Tuning a nanobody against a Psychrobacter colicin immunity protein

The target is a colicin immunity protein from Psychrobacter: MNELIKAELLELRRHILADYQPTKVSIQAMKFLLDYSNEIPYELQSDLHSLIAMDMDEFILPQEECIKIIDRLIAWRS

The starting nanobody, numbered sequentially along the chain: QVQLQESGGGLVQPGGSLRLSCSASGSIFRIIMMGWYRQALGKQRELVANILRSGNAAYIDSVKGRFTISRDNAKNMVYLQMNSLKPEDTAVYFCNALVLLPSSGRDYDMYWGQGTQVTVSS

The two are predicted to dock like this:
Amino acid sequence: MNELIKAELLELRRHILADYQPTKVSIQAMKFLLDYSNEIPYELQSDLHSLIAMDMDEFILPQEECIKIIDRLIAWRS
Amino acid sequence: QVQLQESGGGLVQPGGSLRLSCSASGSIFRIIMMGWYRQALGKQRELVANILRSGNAAYIDSVKGRFTISRDNAKNMVYLQMNSLKPEDTAVYFCNALVLLPSSGRDYDMYWGQGTQVTVSS
Repeated sequence: MNELIKAELLELRRHILADYQPTKVSIQAMKFLLDYSNEIPYELQSDLHSLIAMDMDEFILPQEECIKIIDRLIAWRS
Repeated sequence: QVQLQESGGGLVQPGGSLRLSCSASGSIFRIIMMGWYRQALGKQRELVANILRSGNAAYIDSVKGRFTISRDNAKNMVYLQMNSLKPEDTAVYFCNALVLLPSSGRDYDMYWGQGTQVTVSS
């Protein structure tokens, strides 16, 4: 529920929907981890690591799976 | 499955430089990201810098412009060049590797070195 965290996740979500580029998503996820690692619970860090892994072709997720992960992160802190 | 060994720590004056090295061995094909964390006495371990297999890197704000992470994929080495060191950079520095197991899609192991002490003393 940090407004900055939510805004960054919504921006990433928008970019995925407009132009899905797995390599860009992996870099943004790495930067997100660096910025907010102290605030993200362990169970959600695994989701973030799944996005980061997309730097490698064999771990690329479908667009819709990336959106589900981001929506789960946005919904945290209910 | 992955072993990490750090080197290059030591005692340096403020404004000085050190270069940390980390060698990786074992199941290195599955390393997706490597990085450096640091832990000062009485504080939590904090992430300092990460680098992807592609060479893309990211840093916390307090070290941007002073620290550079790099990797040599052929040698399975990661380096942290630390310039313009300050007393607040004093910490044990740990190399880490994030390893992803493709069969589960969600199995991640973080592997750690034993740490190398960096002391910046005025």

All structures and binding changes here were computed by a model rather than measured.

The first step paired Leu52Lys with Arg53Glu in the binder's CDR2. Leu52 had rested on target Ile27, Met30 and Asp55, while Arg53 touched target Met56 and hydrogen-bonded through the backbone to Asp55. The predicted effect on binding was unfavorable, and no reliable pose emerged. Lysine may have suited the greasy patch poorly, or glutamate may have repelled Asp55.

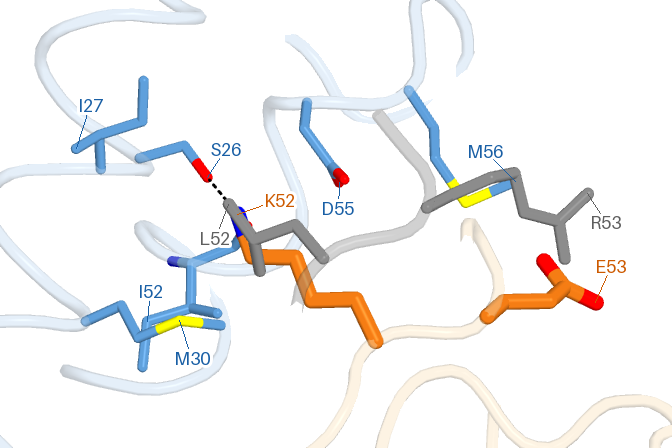
Leu52Lys and Arg53Glu near target Ile27, Met30, Asp55 and Met56, with old side chains gray, new ones orange and target residues blue. Each close-up shows one of several predicted models, with close polar atoms joined by dashes; only those that persist from model to model count as bonds in the text.

Next came Ile32Pro in CDR1, with Ala58Val and Tyr59Trp in CDR2. Ile32 had packed against target Ala53 and Met56, Ala58 grazed target Met30, Lys31 and Leu34, and Tyr59 grazed Leu34. The set came out as affinity-enhancing in the model and became the parent sequence. Pro32 kept both contacts, Val58 settled against Met30 and Lys31, and Trp59 had no stable partner. A stiffer loop or fuller packing could explain the gain.

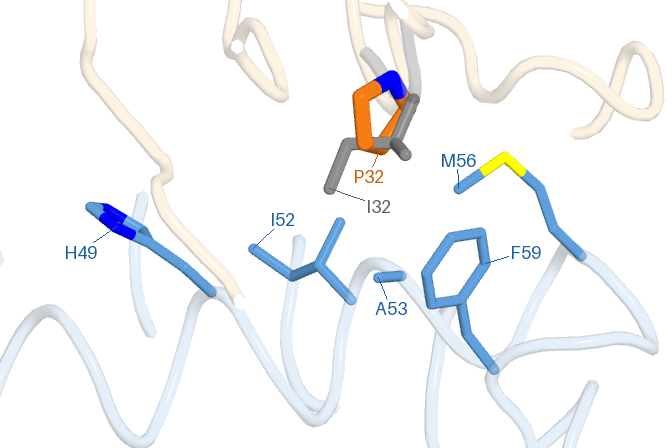
Ile32Pro beside target Ala53, Met56 and Phe59.

Asn50His and Leu52Val in CDR2 were then combined with Arg106Glu in CDR3. Asn50 had touched target Leu34, Leu52 target Ser26, Ile27, Met30 and Asp55, and Arg106 target Phe59. For this binder, the trio was predicted to hinder binding severely. With no dependable pose the cause was unclear, though Glu106 would bring negative charge toward an acidic region.

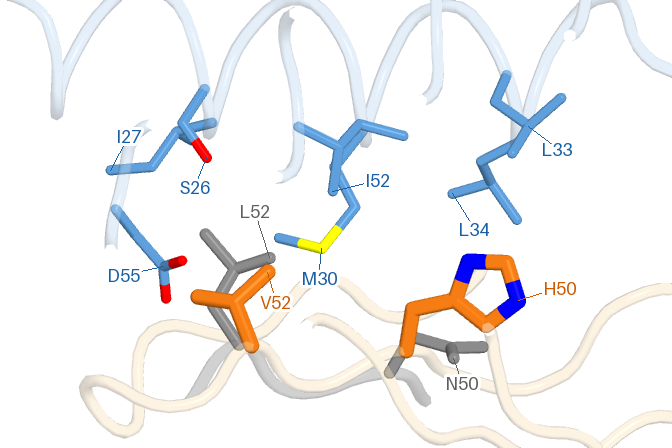
Leu52Val and Asn50His near target Ile27, Met30 and Leu34.

Leu52Val appeared again, with Ile51Thr and Ser54Thr. Ile51 had only brushed target Met30, whereas Ser54 held target Asp55 by backbone and side-chain hydrogen bonds. With these mutations, expected binding was far poorer, and the model could not place the nanobody confidently. Threonine retains a hydroxyl, but its extra methyl might have disturbed that hold.

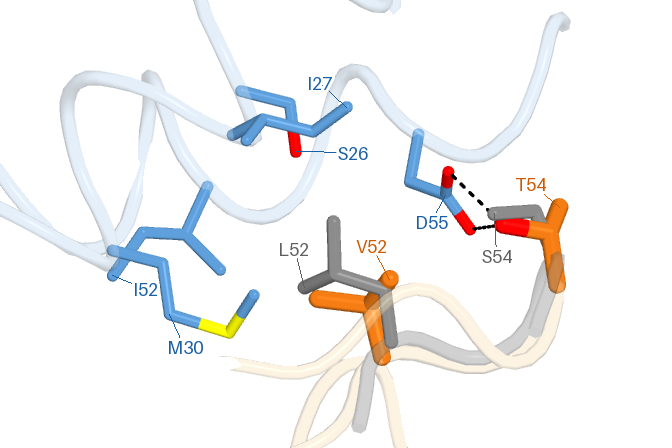
Leu52Val and Ser54Thr near target Met30 and Asp55.

Arg53Val and Asn56Arg followed, both in CDR2. Arg53 had its backbone bond to target Asp55 and contact with Met56, and Asn56 lay on target Ile27. The resulting binder was predicted to grip more firmly than the parent sequence, and replaced it. Val53 preserved both interactions, while Arg56 touched target Thr23 and formed a salt bridge with Asp55. Moving the positive charge to where it could pair with Asp55 probably helped.

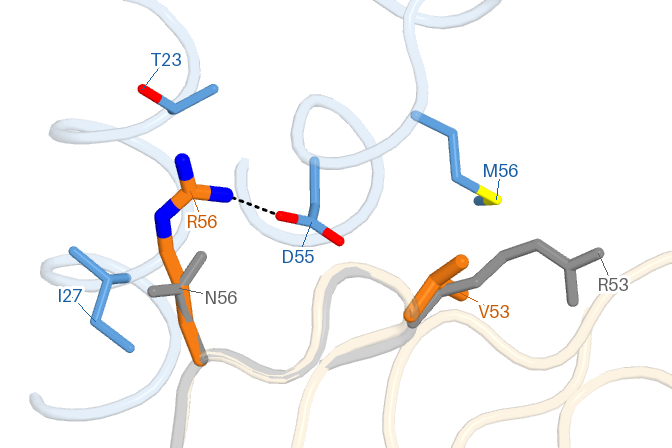
Asn56Arg and Arg53Val with target Thr23, Ile27, Asp55 and Met56.

The next step made Ser54Tyr and Ala57Gly, replacing the serine bonded to target Asp55 and an alanine that skimmed target Ile27 and Met30. The computed effect was strongly unfavorable, leaving no trustworthy pose. Tyrosine was plausibly too large for the serine's place, and glycine may have loosened CDR2.

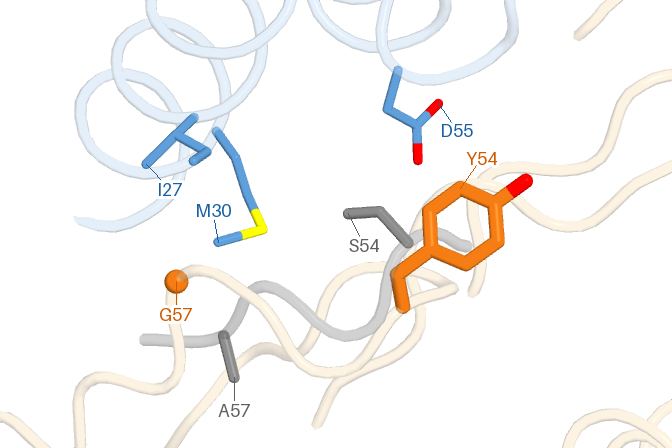
Ser54Tyr and Ala57Gly near target Ile27, Met30 and Asp55.

Met33Pro was tried with Ala57Ser. Met33, in CDR1, had packed against target Met30 and Ile52, while Ala57 was again marginal. The model marked the pair as sharply affinity-reducing and settled on no clear arrangement. A second proline directly after Pro32 would remove a long hydrophobic side chain and could distort the backbone.

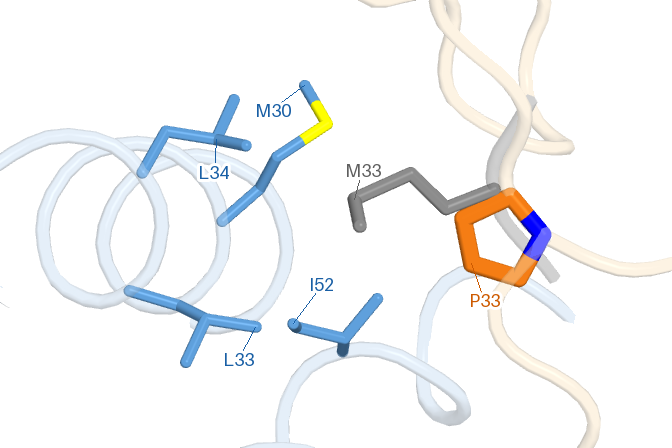
Met33Pro, overlaid on the parent's pose, near target Met30 and Ile52.

Arg30Gly in CDR1 then accompanied Tyr108Leu and Met110Leu in CDR3. Arg30 had lain against target Met56 and Phe59 and formed a salt bridge with Glu58. Tyr108 contacted target His49 and Ala53, and Met110 grazed target Leu33. Together, the mutations were predicted to hinder binding greatly. Gly30 scarcely reached Met56, Leu108 kept only Ala53, and Leu110 met His49. Binder Val53 also lost Met56, so thinner packing around that methionine may have contributed.

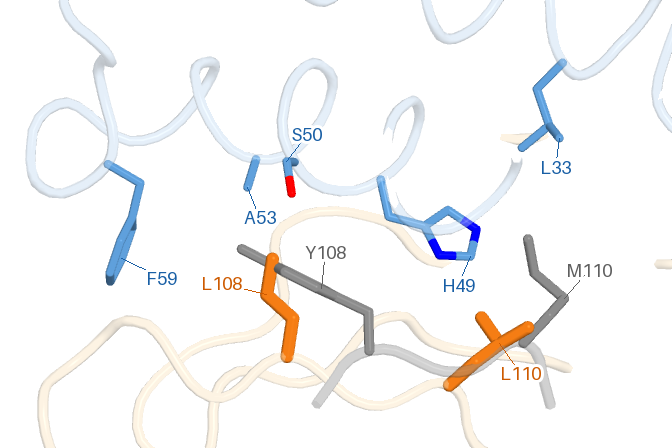
Tyr108Leu and Met110Leu near target Leu33, His49 and Ala53.

Arg30Ser and Tyr108Phe changed two of the same residues, the arginine paired with target Glu58 and the tyrosine on target His49 and Ala53. Predicted binding was comparable, and the parent sequence stayed. Ser30 still touched target Met56 and Phe59, Phe108 met Ala53 and Phe59, and binder Arg106 gained hydrogen bonds to the target backbone at Ser50 and Phe59. The salt bridge and tyrosine hydroxyl seemed dispensable, unless the new bonds compensated.

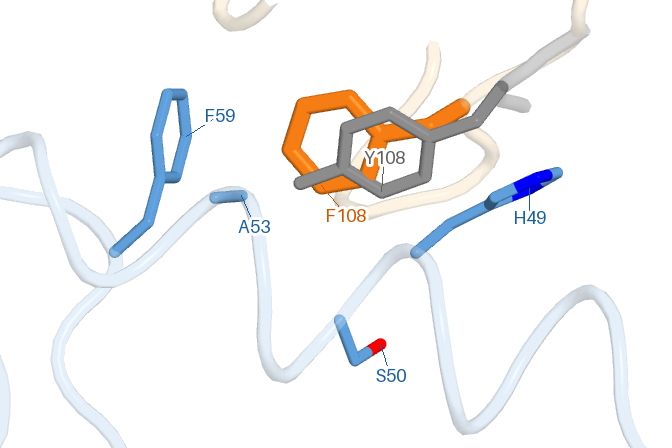
Tyr108Phe with target His49, Ala53 and Phe59.

Then came Ser54Asp, Arg56Asn and Leu98Phe. Ser54 and Arg56 had both engaged target Asp55, and Leu98 in CDR3 sat against target His49 and Ile52. This variant was modelled as gripping far less firmly, without a credible pose. Setting a carboxylate beside Asp55 while removing its positive partner was a likely problem, and phenylalanine may have added crowding.

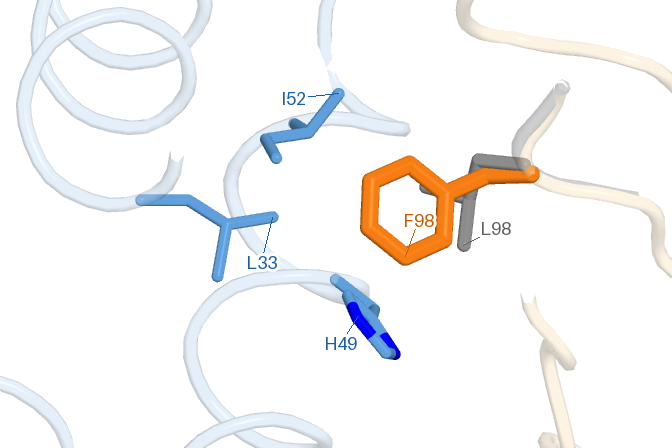
Leu98Phe, overlaid on the parent's pose, near target Leu33, His49 and Ile52.

Pro32Val, Ser54Thr and Arg56Glu altered the proline on target Ala53 and Met56, plus the same two partners of Asp55. The prediction was heavily unfavorable, and the pose uncertain. Glu56 would turn attraction into repulsion, and Thr54 may again have fitted badly. Valine seemed a weaker suspect, since the similar isoleucine had occupied position 32 originally.

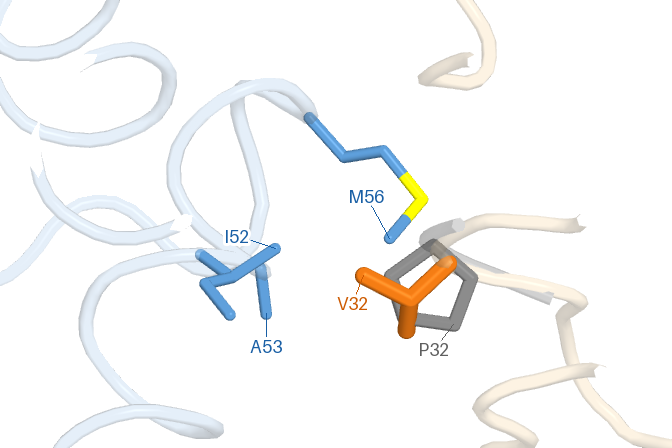
Pro32Val beside target Ile52, Ala53 and Met56.

Arg56Val and Tyr108Thr replaced the arginine on target Thr23 and Asp55 and the tyrosine on target His49 and Ala53. The model classed the pair as affinity-reducing. Val56 packed against target Ile27 but could form no salt bridge, and Thr108 only brushed His49. Either loss could account for the decline.

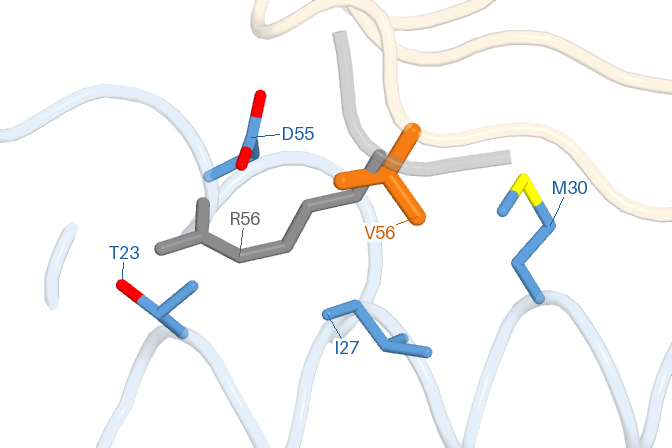
Arg56Val near target Thr23, Ile27 and Asp55.

Val58Ala and Leu98Ala trimmed side chains that had rested on target Met30 and Lys31, and on target His49 and Ile52, respectively. For this binder, the pair was expected to hinder binding badly, and no convincing complex formed. The starting design had docked with Ala58, which made lost hydrophobic bulk at 98 the likelier cause.

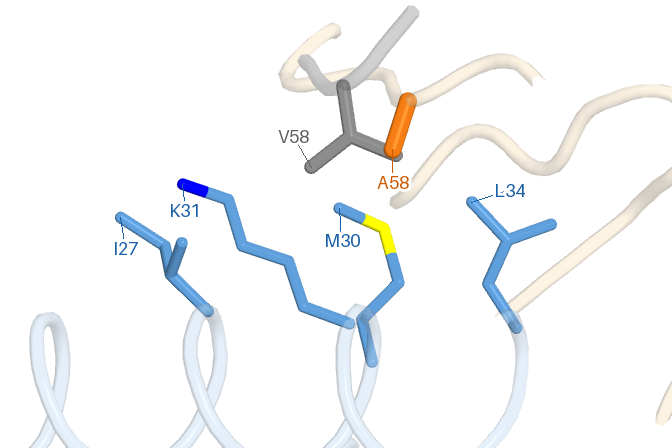
Val58Ala near target Met30, Lys31 and Leu34.

Pro32Leu and Val58Glu followed, at the proline on target Ala53 and Met56 and the valine on target Met30 and Lys31. With both made, predicted binding was much poorer. Leu32 shifted from Met56 to target Ile52, while Glu58 of the binder kept valine's neighbors but formed no salt bridge with Lys31. An unpaired charge against methionine may have been costly, and binder Leu52 also lost target Ile27.

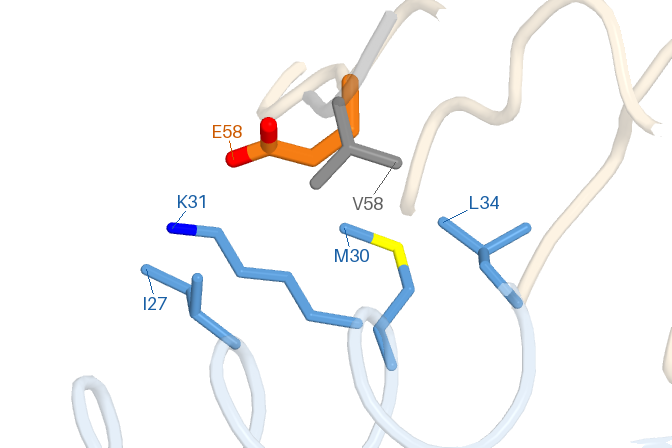
Val58Glu beside target Met30 and Lys31.

Leu52Val and Tyr108Leu were then put together. Leu52 had covered target Ile27, Met30 and Asp55, and Tyr108 target His49 and Ala53. This binder was predicted to grip more firmly and became the parent sequence. Val52 kept Met30 and Asp55, while Leu108 touched the target only lightly. Elsewhere, binder Arg30, Pro32 and Val58 gained packing with target Glu58, Phe59 and Leu34, respectively, although other contacts disappeared. The smaller side chains perhaps let the nanobody reseat, but the contacts did not clearly explain the gain. Both mutations had appeared in losing sets, suggesting that their companions or the surrounding sequence had mattered.

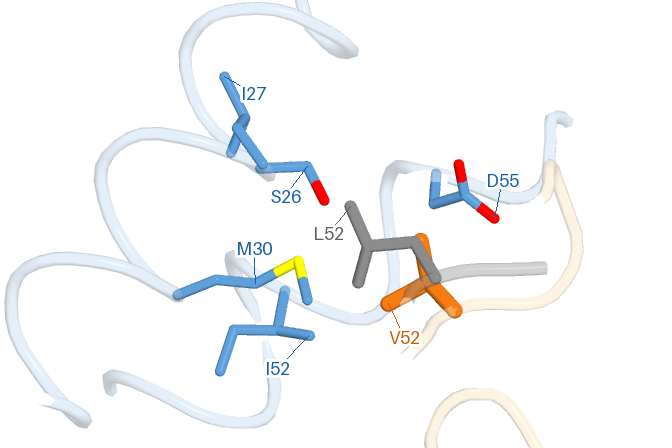
Leu52Val with target Ile27, Met30 and Asp55.

Asn50Ile and Val52Met changed an asparagine that skimmed target Met30 and Leu33 and the valine on target Met30 and Asp55. The modelled effect was very unfavorable. Ile50 packed against Met30 and Met52 additionally reached target Ile52, but binder Val53 lost its backbone hydrogen bond to Asp55. The added bulk probably nudged CDR2 off its anchor.

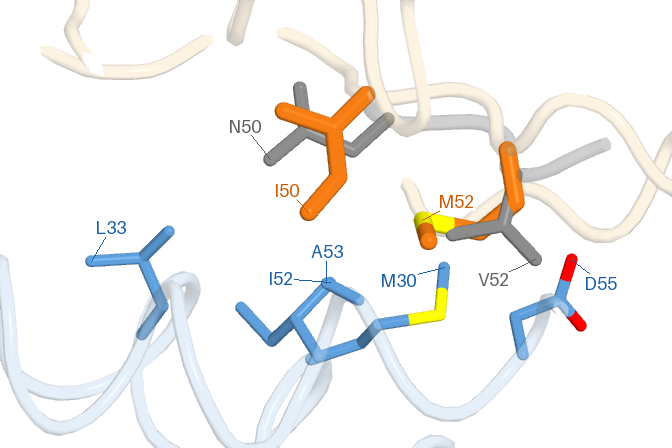
Val52Met and Asn50Ile near target Met30, Ile52 and Asp55.

The best design carried Ile32Pro, Leu52Val, Arg53Val, Asn56Arg, Ala58Val, Tyr59Trp and Tyr108Leu, and had a confidently modelled interface with far better predicted binding than the start: QVQLQESGGGLVQPGGSLRLSCSASGSIFRIPMMGWYRQALGKQRELVANIVVSGRAVWIDSVKGRFTISRDNAKNMVYLQMNSLKPEDTAVYFCNALVLLPSSGRDLDMYWGQGTQVTVSS

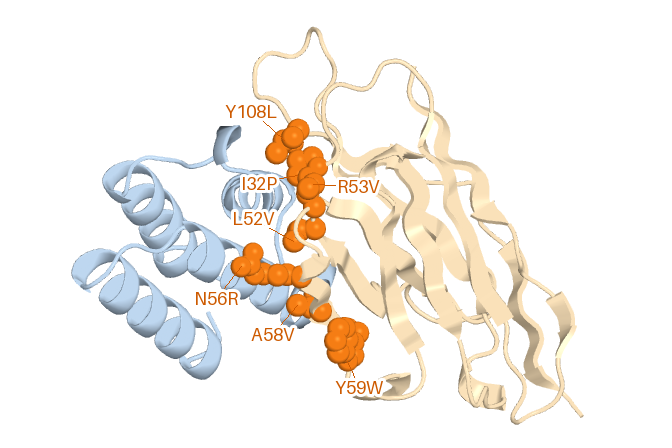
The final complex, target pale blue and binder pale orange, with side chains differing from the start as orange spheres.

Overall, the predictions favored surrounding target Asp55 with the backbone at binder position 53, a small serine at 54 and a positive arginine at 56. They also favored nonpolar cover for the target's hydrophobic surface: binder Val52 and Val58 on Met30; Leu47, Val58 and Ile60 on Leu34; Met33 on Ile52; Pro32 and Val53 on Met56; Leu98 on His49; and Leu100 on Phe59. Binder position 30 tolerated serine as well as arginine, and 108 did not need an aromatic ring.

The predictions argued against acidic residues in CDR2, larger side chains at 50 or 54, glycine at 30, proline at 33, and either alanine or phenylalanine at 98. Since every step combined mutations, these preferences remain inferences rather than isolated effects.